Interviewer: The target is a tail assembly chaperone from Alphaproteobacteria, possibly just one domain of it: MSSTKRIVLPPTHDVETVPFADGEEAWFWFSRCQLMRMDGARFVAGMVETPRPCDPDDVYRAVMDIYRQRLIGNPHLQVLGSYGEKLTPPDEYMREEQKDASLWRDALGRLAVALQKKGIVCKEEKRDE

The starting nanobody, numbered sequentially like the target, is: QVQLVESGGGLVQAGGSLRLSCAASGRLFSLRTMAWFRQAPGKEREFVAAVTPIGNTNYADSVKGRFTISRDNAKNTVFLQMNSLKPEDTAVYYCAAAYTLSPNVGPEDVDYWGQGTQVTVSS

This is the structural model for those sequences.
Amino acid sequence: MSSTKRIVLPPTHDVETVPFADGEEAWFWFSRCQLMRMDGARFVAGMVETPRPCDPDDVYRAVMDIYRQRLIGNPHLQVLGSYGEKLTPPDEYMREEQKDASLWRDALGRLAVALQKKGIVCKEEKRDE
Amino acid sequence: QVQLVESGGGLVQAGGSLRLSCAASGRLFSLRTMAWFRQAPGKEREFVAAVTPIGNTNYADSVKGRFTISRDNAKNTVFLQMNSLKPEDTAVYYCAAAYTLSPNVGPEDVDYWGQGTQVTVSS
């Protein structure tokens, strides 16, 4: 037992974590984290961040996994990137954004399913609102 | 508006190395795949390398093992380290920002092109 490798067995609950409500919340979280990397400065000490059950890059990798499975295509990736950069979803009530909104919903619905299986997104209940 | 400016091109002998840089200005590109393409005289612009927002890479078969793409998101800069250069690598090299998150980038995915920098590899 000469060296210790950091094997991918993270502790499941050393810190109480809160899964995301849906794929959109997870994607905007990743997008926000990625934008903060570009700024080179983080002010997390003055902000209370909800502890999440994954790293931001896990959300991105889930998107690329469903892309490799051909569940989403290049137009979906373009929409995820563009509106992730803006940190606002496409507006389905604007004619120019209706196709984007459809791709956005499709991509994030599939992302939500993938992340639910990993406990990163809460399982959606089947109920009328 | 995004502008991409390449630098680092030049004349080098076969077997030598060059490092290309691409500085982006304008809006943030942290959620875009960045790429290098090249075009030799009389030929079509061809894919060289791409790097995704989180560092996944893709390379053309002709450059694998010799070229390394990287990015510094904090500085909005993309690099192409070119080693073991061959005369066949002679081309104008273009930095590209693609509107996709995929490392598989075709020219149709590119919404911003740089002006290009000449790389000439002499025998």
């Amino acid at each position: 037992m000469s060296s210790t490798k950091r094997i991918v067995l993270p502790p499941t609950h050393d810190v109480e974590t809160v899964p995301f409500a849906d794929g959109e919340e997870a994607w905007f979280w990743f997008s926000r984290c990625q934008l903060m990397r570009m700024d080179g400065a983080r002010f997390v000490a003055g902000m209370v961040e909800t502890p999440r059950p994954c790293d931001p890059d896990d959300v991105y990798r889930a998107v690329m996994d469903i892309y490799r499975q051909r569940l989403i295509g290049n137009p979906h990736l373009q929409v995820l990137g563009s509106y992730g950069e803006k940190l606002t979803p496409p507006d389905e009530y604007m004619r120019e954004e209706q196709k984007d909104a459809s791709l956005w919903r499709d991509a994030l619905g599939r992302l939500a399913v993938a992340l639910q299986k990993k406990g990163i997104v809460c399982k959606e209940e089947k109920r009328d609102e | 508006q995004v502008q991409l400016v390449e630098s680092g091109g030049g004349l080098v002998q076969a077997g030598g190395s060059l490092r290309l840089s691409c500085a982006a200005s304008g809006r943030l590109f942290s959620l875009r795949t960045m790429a290098w393409f090249r075009q030799a005289p009389g030929k079509e612009r061809e894919f060289v390398a791409a790097v995704t927002p989180i560092g996944n890479t893709n390379y053309a078969d002709s450059v694998k093992g010799r070229f390394t793409i990287s990015r510094d998101n904090a500085k909005n800069t993309v690099f192409l380290q070119m080693n073991s250069l061959k005369p066949e690598d002679t081309a104008v090299y273009y930095c590209a920002a693609a509107y996709t998150l995929s490392p598989n980038v075709g020219p149709e995915d590119v919404d911003y092109w740089g002006q290009g920098t000449q790389v000439t590899v002499s025998s």

Designer: All structures and binding effects here come from computation, not measurement.

Interviewer: Is the T52E variant better, worse or a tie?

Designer: Far better, by prediction. The binder's Thr52, in CDR2, only grazes the target's Tyr60, whereas Glu52 packs against it and forms a hydrogen bond. The longer side chain probably brings an acceptor within reach of the tyrosine hydroxyl. Binder Ile54 also gains contact with target Arg61. This becomes the running best.

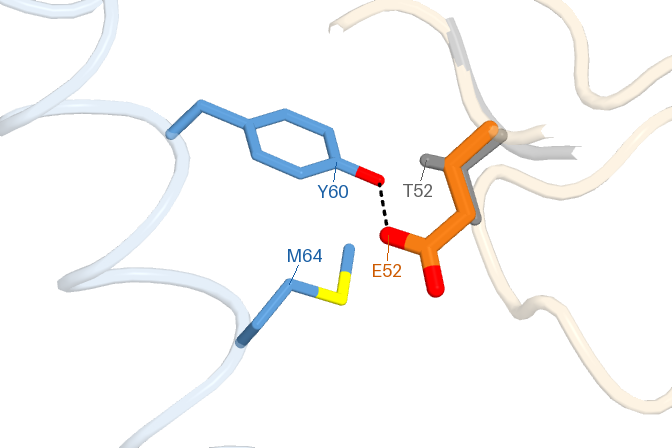
T52E near target Tyr60 and Met64, with the old side chain gray, the new one orange and target residues blue. The close-ups each come from a single predicted structure, whose polar contacts are dashed; some don't hold up in repeat predictions, and the text doesn't count them.

Interviewer: Rank L101F/D111T against the running best. Which binds more strongly?

Designer: The variant is predicted to be stronger. In CDR3, Leu101 touches the target's Trp27, Met64 and Gly81. Phe101 keeps those and adds Tyr60, Val63, Leu77 and Leu80, while binder Pro103 settles against target Met64. Binder residue 111 makes no lasting contact either way. Better filling of a hydrophobic pocket is the likely reason, though the mutations aren't separated. Both carry forward.

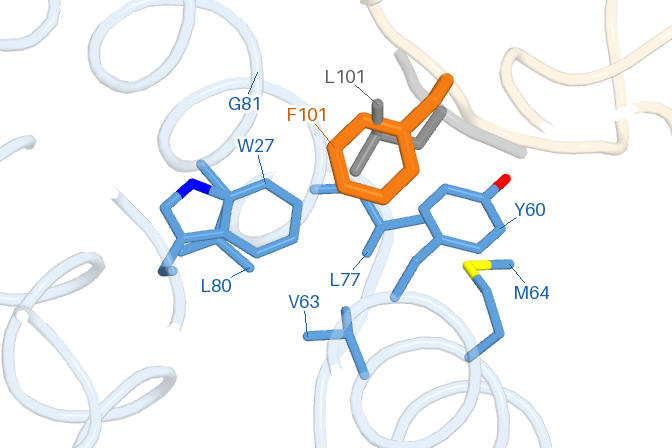
L101F among target Trp27, Tyr60, Val63, Met64, Leu77, Leu80 and Gly81.

Interviewer: What happens to binding with N56T/F101N?

Designer: Predicted binding gets weaker. In CDR2, Asn56 only brushes target Arg68, and Thr56 has no consistent partner. Of the pocket that Phe101 fills, Asn101 reaches only target Tyr60. A small polar amide probably suits that greasy space poorly. Neither mutation stays.

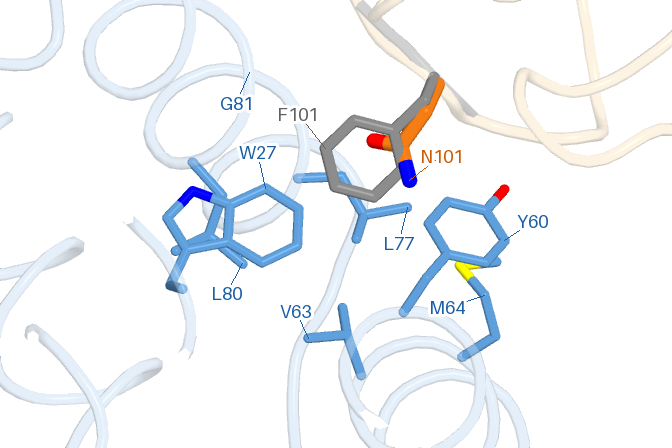
F101N with target pocket residues including Trp27, Tyr60 and Leu77.

Interviewer: Should E52F be considered a downgrade?

Designer: Yes, a large predicted downgrade. Phe52 cannot make the glutamate's hydrogen bond and hardly meets target Tyr60. Binder Phe101 also loses target Leu80, and binder Pro103 loses Met64. Binder Tyr99 finds new contacts, including a hydrogen bond to target Glu85, but they apparently don't compensate. Position 52 seems to need polar reach more than bulk.

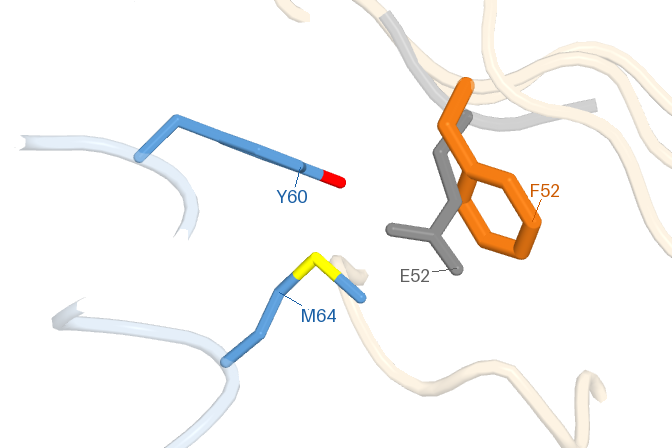
E52F beside target Tyr60 and Met64.

Interviewer: Better, worse or a tie for I54N/T100R?

Designer: Far worse in the prediction. Ile54, in CDR2, lies against the target's Phe30, Asp57, Tyr60 and Arg61, and Thr100, in CDR3, against Leu77 and Gln78. The variant has no reliable placement, so I can't describe new contacts. Lost hydrophobic packing or crowding by arginine could each be responsible.

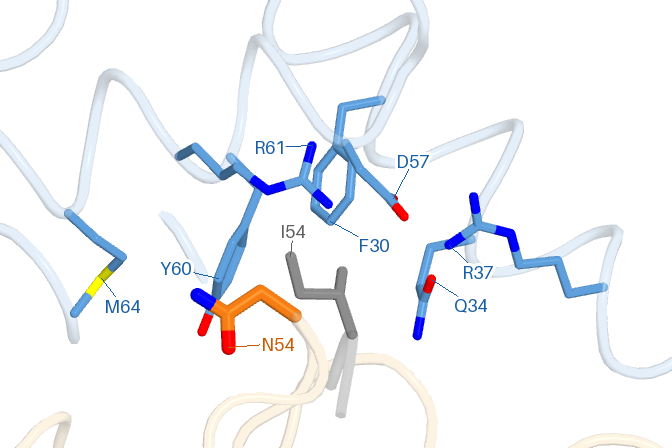
I54N laid onto the earlier design's pose, near target Phe30, Asp57, Tyr60 and Arg61.

Interviewer: Which binds more strongly, P53W/F101W or the running best?

Designer: The running best, by a wide predicted margin. Pro53, in CDR2, packs against target Tyr60 and hydrogen-bonds through its backbone to Gln34, while Phe101 occupies the pocket. With tryptophan at both positions, how the binder sits is uncertain. The added bulk may not fit, or the loop may need proline's rigidity.

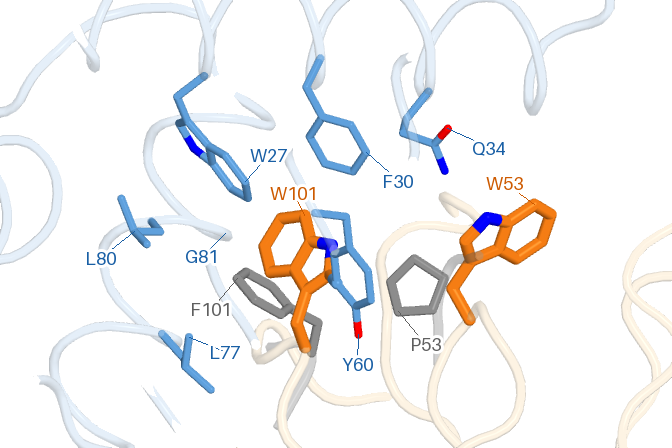
P53W/F101W with target residues including Trp27, Phe30, Gln34 and Tyr60.

Interviewer: What does P103D do to binding?

Designer: Predicted binding is roughly unchanged. This CDR3 position trades proline's packing on target Met64 for a salt bridge to target Arg68. Small gains appear elsewhere, such as binder Phe29 against target Met38, but binder Phe101 loses Trp27 and Leu80 in the pocket. The effects may cancel, and the running best keeps Pro103.

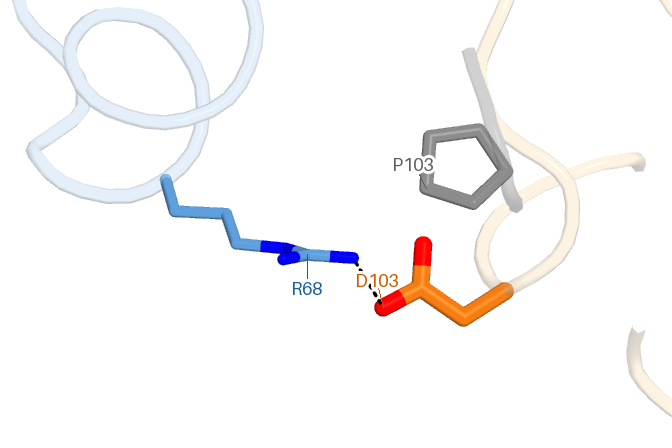
P103D near target Arg68, with the old binder laid onto the new pose.

Interviewer: Is L28W/P53E a step down?

Designer: Yes, a steep one, as computed. Leu28, in CDR1, has no regular target contact, while Pro53 engages the target's Gln34 and Tyr60. No dependable binding arrangement emerges for the variant. That again follows replacement of Pro53, but the tryptophan could contribute too.

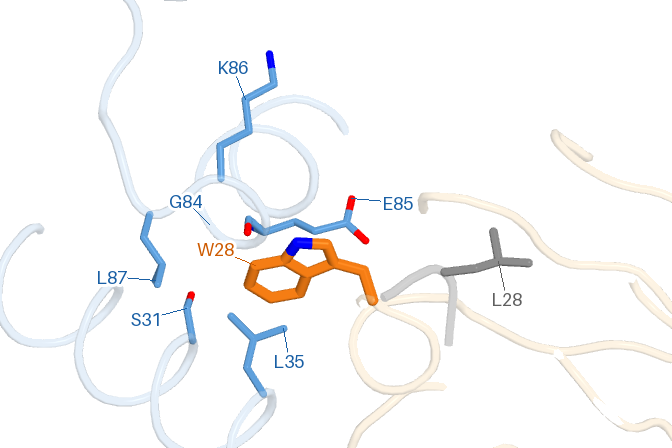
L28W laid onto the earlier design's pose, near target residues including Ser31, Leu35 and Glu85.

Interviewer: How would you tag P103L: better, worse or tie?

Designer: Predicted far worse. Leu103 gives up proline's contact with target Met64 and finds no stable replacement, although the binder gains some packing elsewhere. Aspartate also loses Met64 yet ties, perhaps because its salt bridge offsets the loss of proline. The contacts alone don't explain so large a drop.

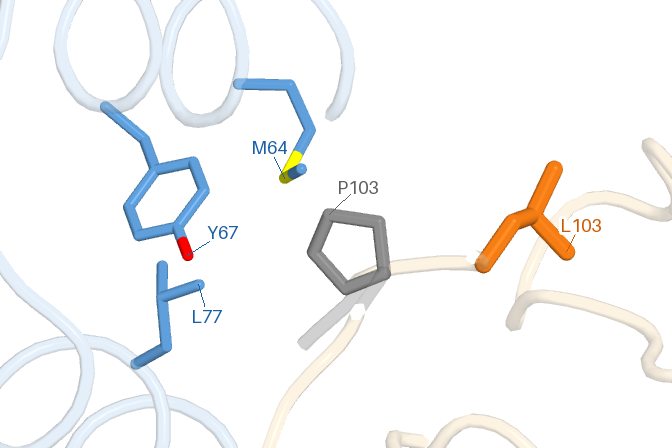
P103L near target Met64, Tyr67 and Leu77.

Interviewer: How does Y99N/F101N rank against the running best?

Designer: The running best is expected to bind much more strongly. Tyr99, in CDR3, rests on target Gln78, which Asn99 scarcely reaches. Asn101 again keeps only target Tyr60. Removing both rings probably costs much buried surface, though I can't apportion the loss.

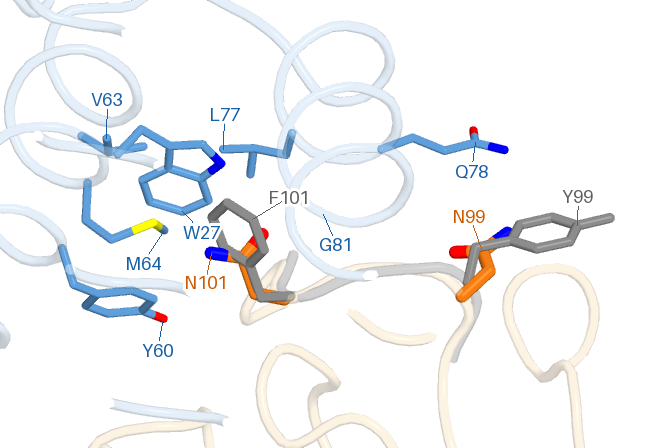
Y99N/F101N with target residues including Trp27, Tyr60, Leu77 and Gln78.

Interviewer: What happens if we go with S30I/T100S?

Designer: Predicted binding improves. Ser30, in CDR1, touches target Met38 and makes a backbone hydrogen bond to Gln34. Ile30 packs against the target's Leu35, Met38 and Glu85, and its backbone bonds to Glu85 instead. The binder's framework Asn76 also reaches Met38. Ser100 keeps threonine's contacts with target Leu77 and Gln78. Isoleucine covering a nonpolar patch is a plausible explanation, but neither mutation appears alone. Both join the running best.

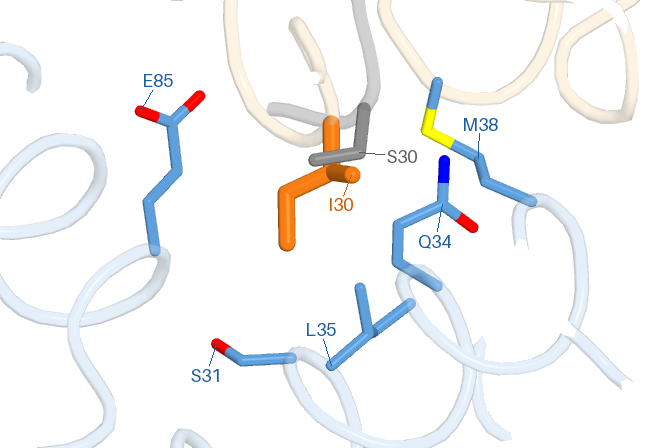
S30I beside target Ser31, Gln34, Leu35, Met38 and Glu85.

Interviewer: Would you call L31R a downgrade?

Designer: Yes, the prediction is much worse. Leu31, in CDR1, packs against the target's Phe30, Gly81, Gly84 and Glu85, with a backbone hydrogen bond to Glu85. Arg31 makes a salt bridge to Glu85 but loses that backbone bond, along with Phe30 and Gly84. Binder Asn76 also leaves target Met38. A charge pair apparently can't replace leucine's snug fit.

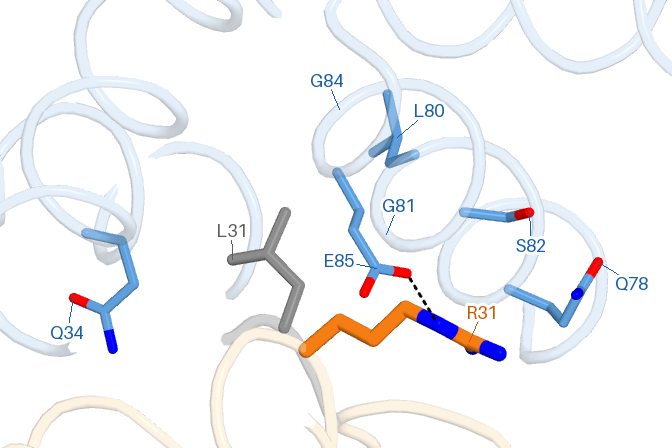
L31R with target residues including Gly81, Gly84 and Glu85.

Interviewer: Is L31N/E52T better, worse or level?

Designer: Far worse, according to the prediction, and its position on the target is unresolved. It removes the leucine that lies against target Phe30 and the glutamate that bonds to target Tyr60. Replacing either alone is costly in other variants, so both losses probably matter.

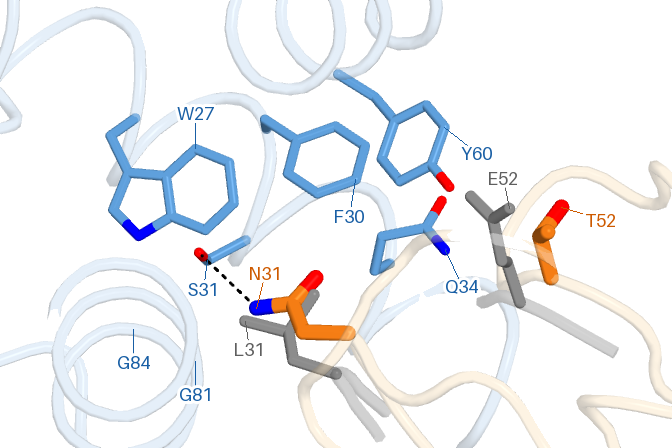
L31N/E52T with target residues including Phe30, Tyr60, Gly81 and Gly84.

Interviewer: Between F101W/S102Y and the running best, which is stronger?

Designer: The running best, by far, as modelled. Trp101 keeps the pocket contacts except target Gly81 and hydrogen-bonds to the backbone of target Leu77. Next door in CDR3, Ser102 hydrogen-bonds to the target's Tyr67 and Asn74, whereas Tyr102 merely packs against Asn74 and Leu77. Binder Leu31 also loses target Gly84 and Glu85. The larger rings may shift the binder, but I can't single out either.

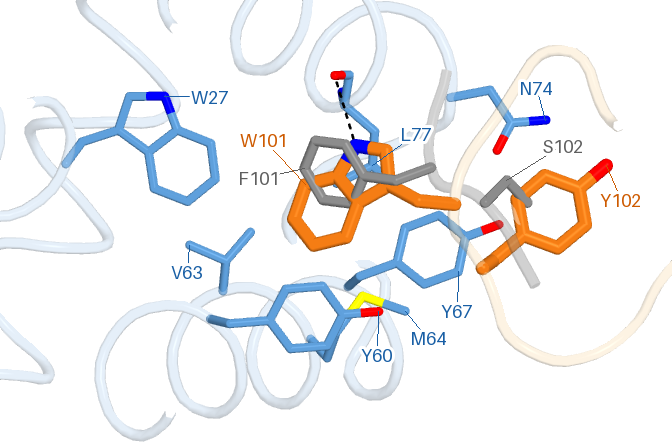
F101W/S102Y with target residues including Trp27, Tyr60, Tyr67, Asn74 and Leu77.

Interviewer: How does binding respond to I30F/L31I?

Designer: It is predicted to weaken. Binder Phe30 spreads further than isoleucine, adding the target's Ser31, Gln34 and Gly84, and its backbone bond moves from Glu85 to Gln34. Ile31 gains target Trp27 but loses Gly84 and Glu85, including the backbone bond. Binder Asn76 and Phe101 also lose some packing. Shape seems to matter here as well as hydrophobicity.

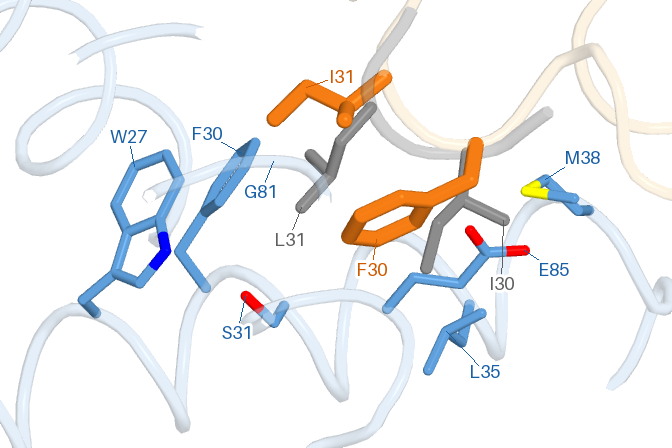
I30F/L31I with target residues including Trp27, Phe30, Leu35, Met38 and Glu85.

Interviewer: Does I54K count as a downgrade?

Designer: Yes, a large one in the prediction. Lys54 gains a salt bridge to target Asp57 and a hydrogen bond to Gln34, and still touches Tyr60. However, it loses isoleucine's packing on target Phe30 and Arg61 and sits near the positively charged Arg37. Binder Pro53 also loses its hold on Gln34 and Tyr60. Repulsion and lost packing probably outweigh the new bonds.

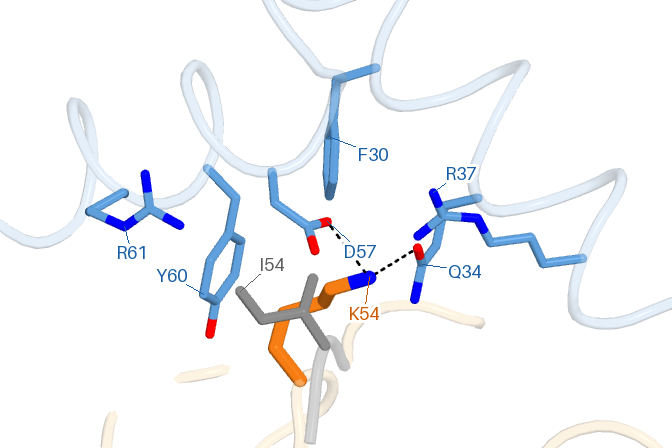
I54K among target Phe30, Gln34, Arg37, Asp57, Tyr60 and Arg61.

Interviewer: Better, worse or a tie for E52Q/P103T?

Designer: Predicted far worse, with no trustworthy placement. Glu52 bonds to target Tyr60, and Pro103 now rests on target Met64 and Tyr67. Glutamine is a weaker acceptor than glutamate, and threonine lacks proline's constraint on the backbone. Either could matter.

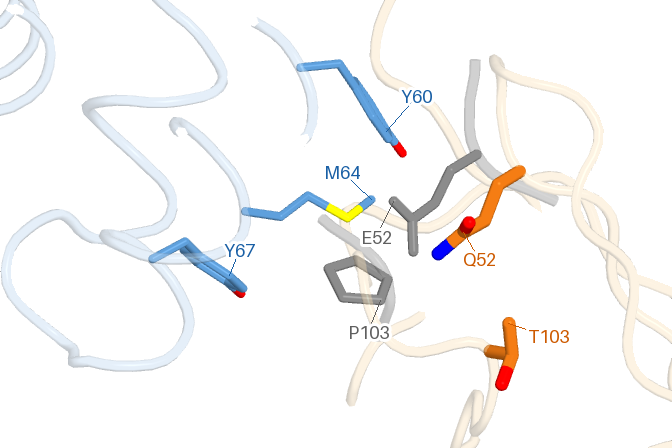
E52Q/P103T near target Tyr60, Met64 and Tyr67.

Interviewer: Which design comes out best overall?

Designer: The one carrying S30I/T52E/T100S/L101F/D111T. It has a confidently modelled interface and is predicted to bind far better than the start: QVQLVESGGGLVQAGGSLRLSCAASGRLFILRTMAWFRQAPGKEREFVAAVEPIGNTNYADSVKGRFTISRDNAKNTVFLQMNSLKPEDTAVYYCAAAYSFSPNVGPEDVTYWGQGTQVTVSS

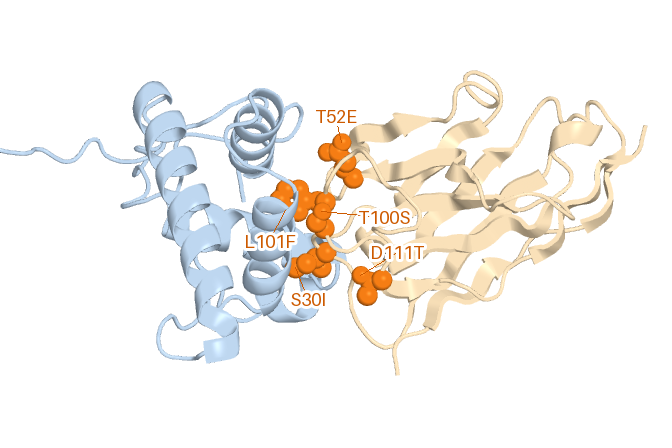
The whole final complex, with the target pale blue, the binder pale orange and side chains that differ from the start as orange spheres.

Interviewer: So what does this target want from a binder?

Designer: The predictions favor hydrophobic side chains that fit closely, supported by well-placed hydrogen bonds. In CDR3, they favor phenylalanine at 101, in the target pocket lined by Trp27, Tyr60, Val63, Met64, Leu77 and Leu80. Around it, the best design has Tyr99, a small Ser100, a hydrogen-bonding Ser102 and Pro103, where aspartate ties.

In CDR2, they favor glutamate at 52 to bond with target Tyr60, proline at 53, and isoleucine at 54 against target Phe30. In CDR1, they favor isoleucine at 30 over target Leu35 and Met38, and leucine at 31, both with backbone bonds to target Glu85. Support for binder positions 30, 53 and 99 through 102 comes only from combined mutations.

They disfavor positive charge at binder positions 31 and 54, even with a salt bridge available, as well as phenylalanine at 52 and leucine at 103. Every variant with asparagine or tryptophan at 101 also has weaker predicted binding, though each includes another mutation.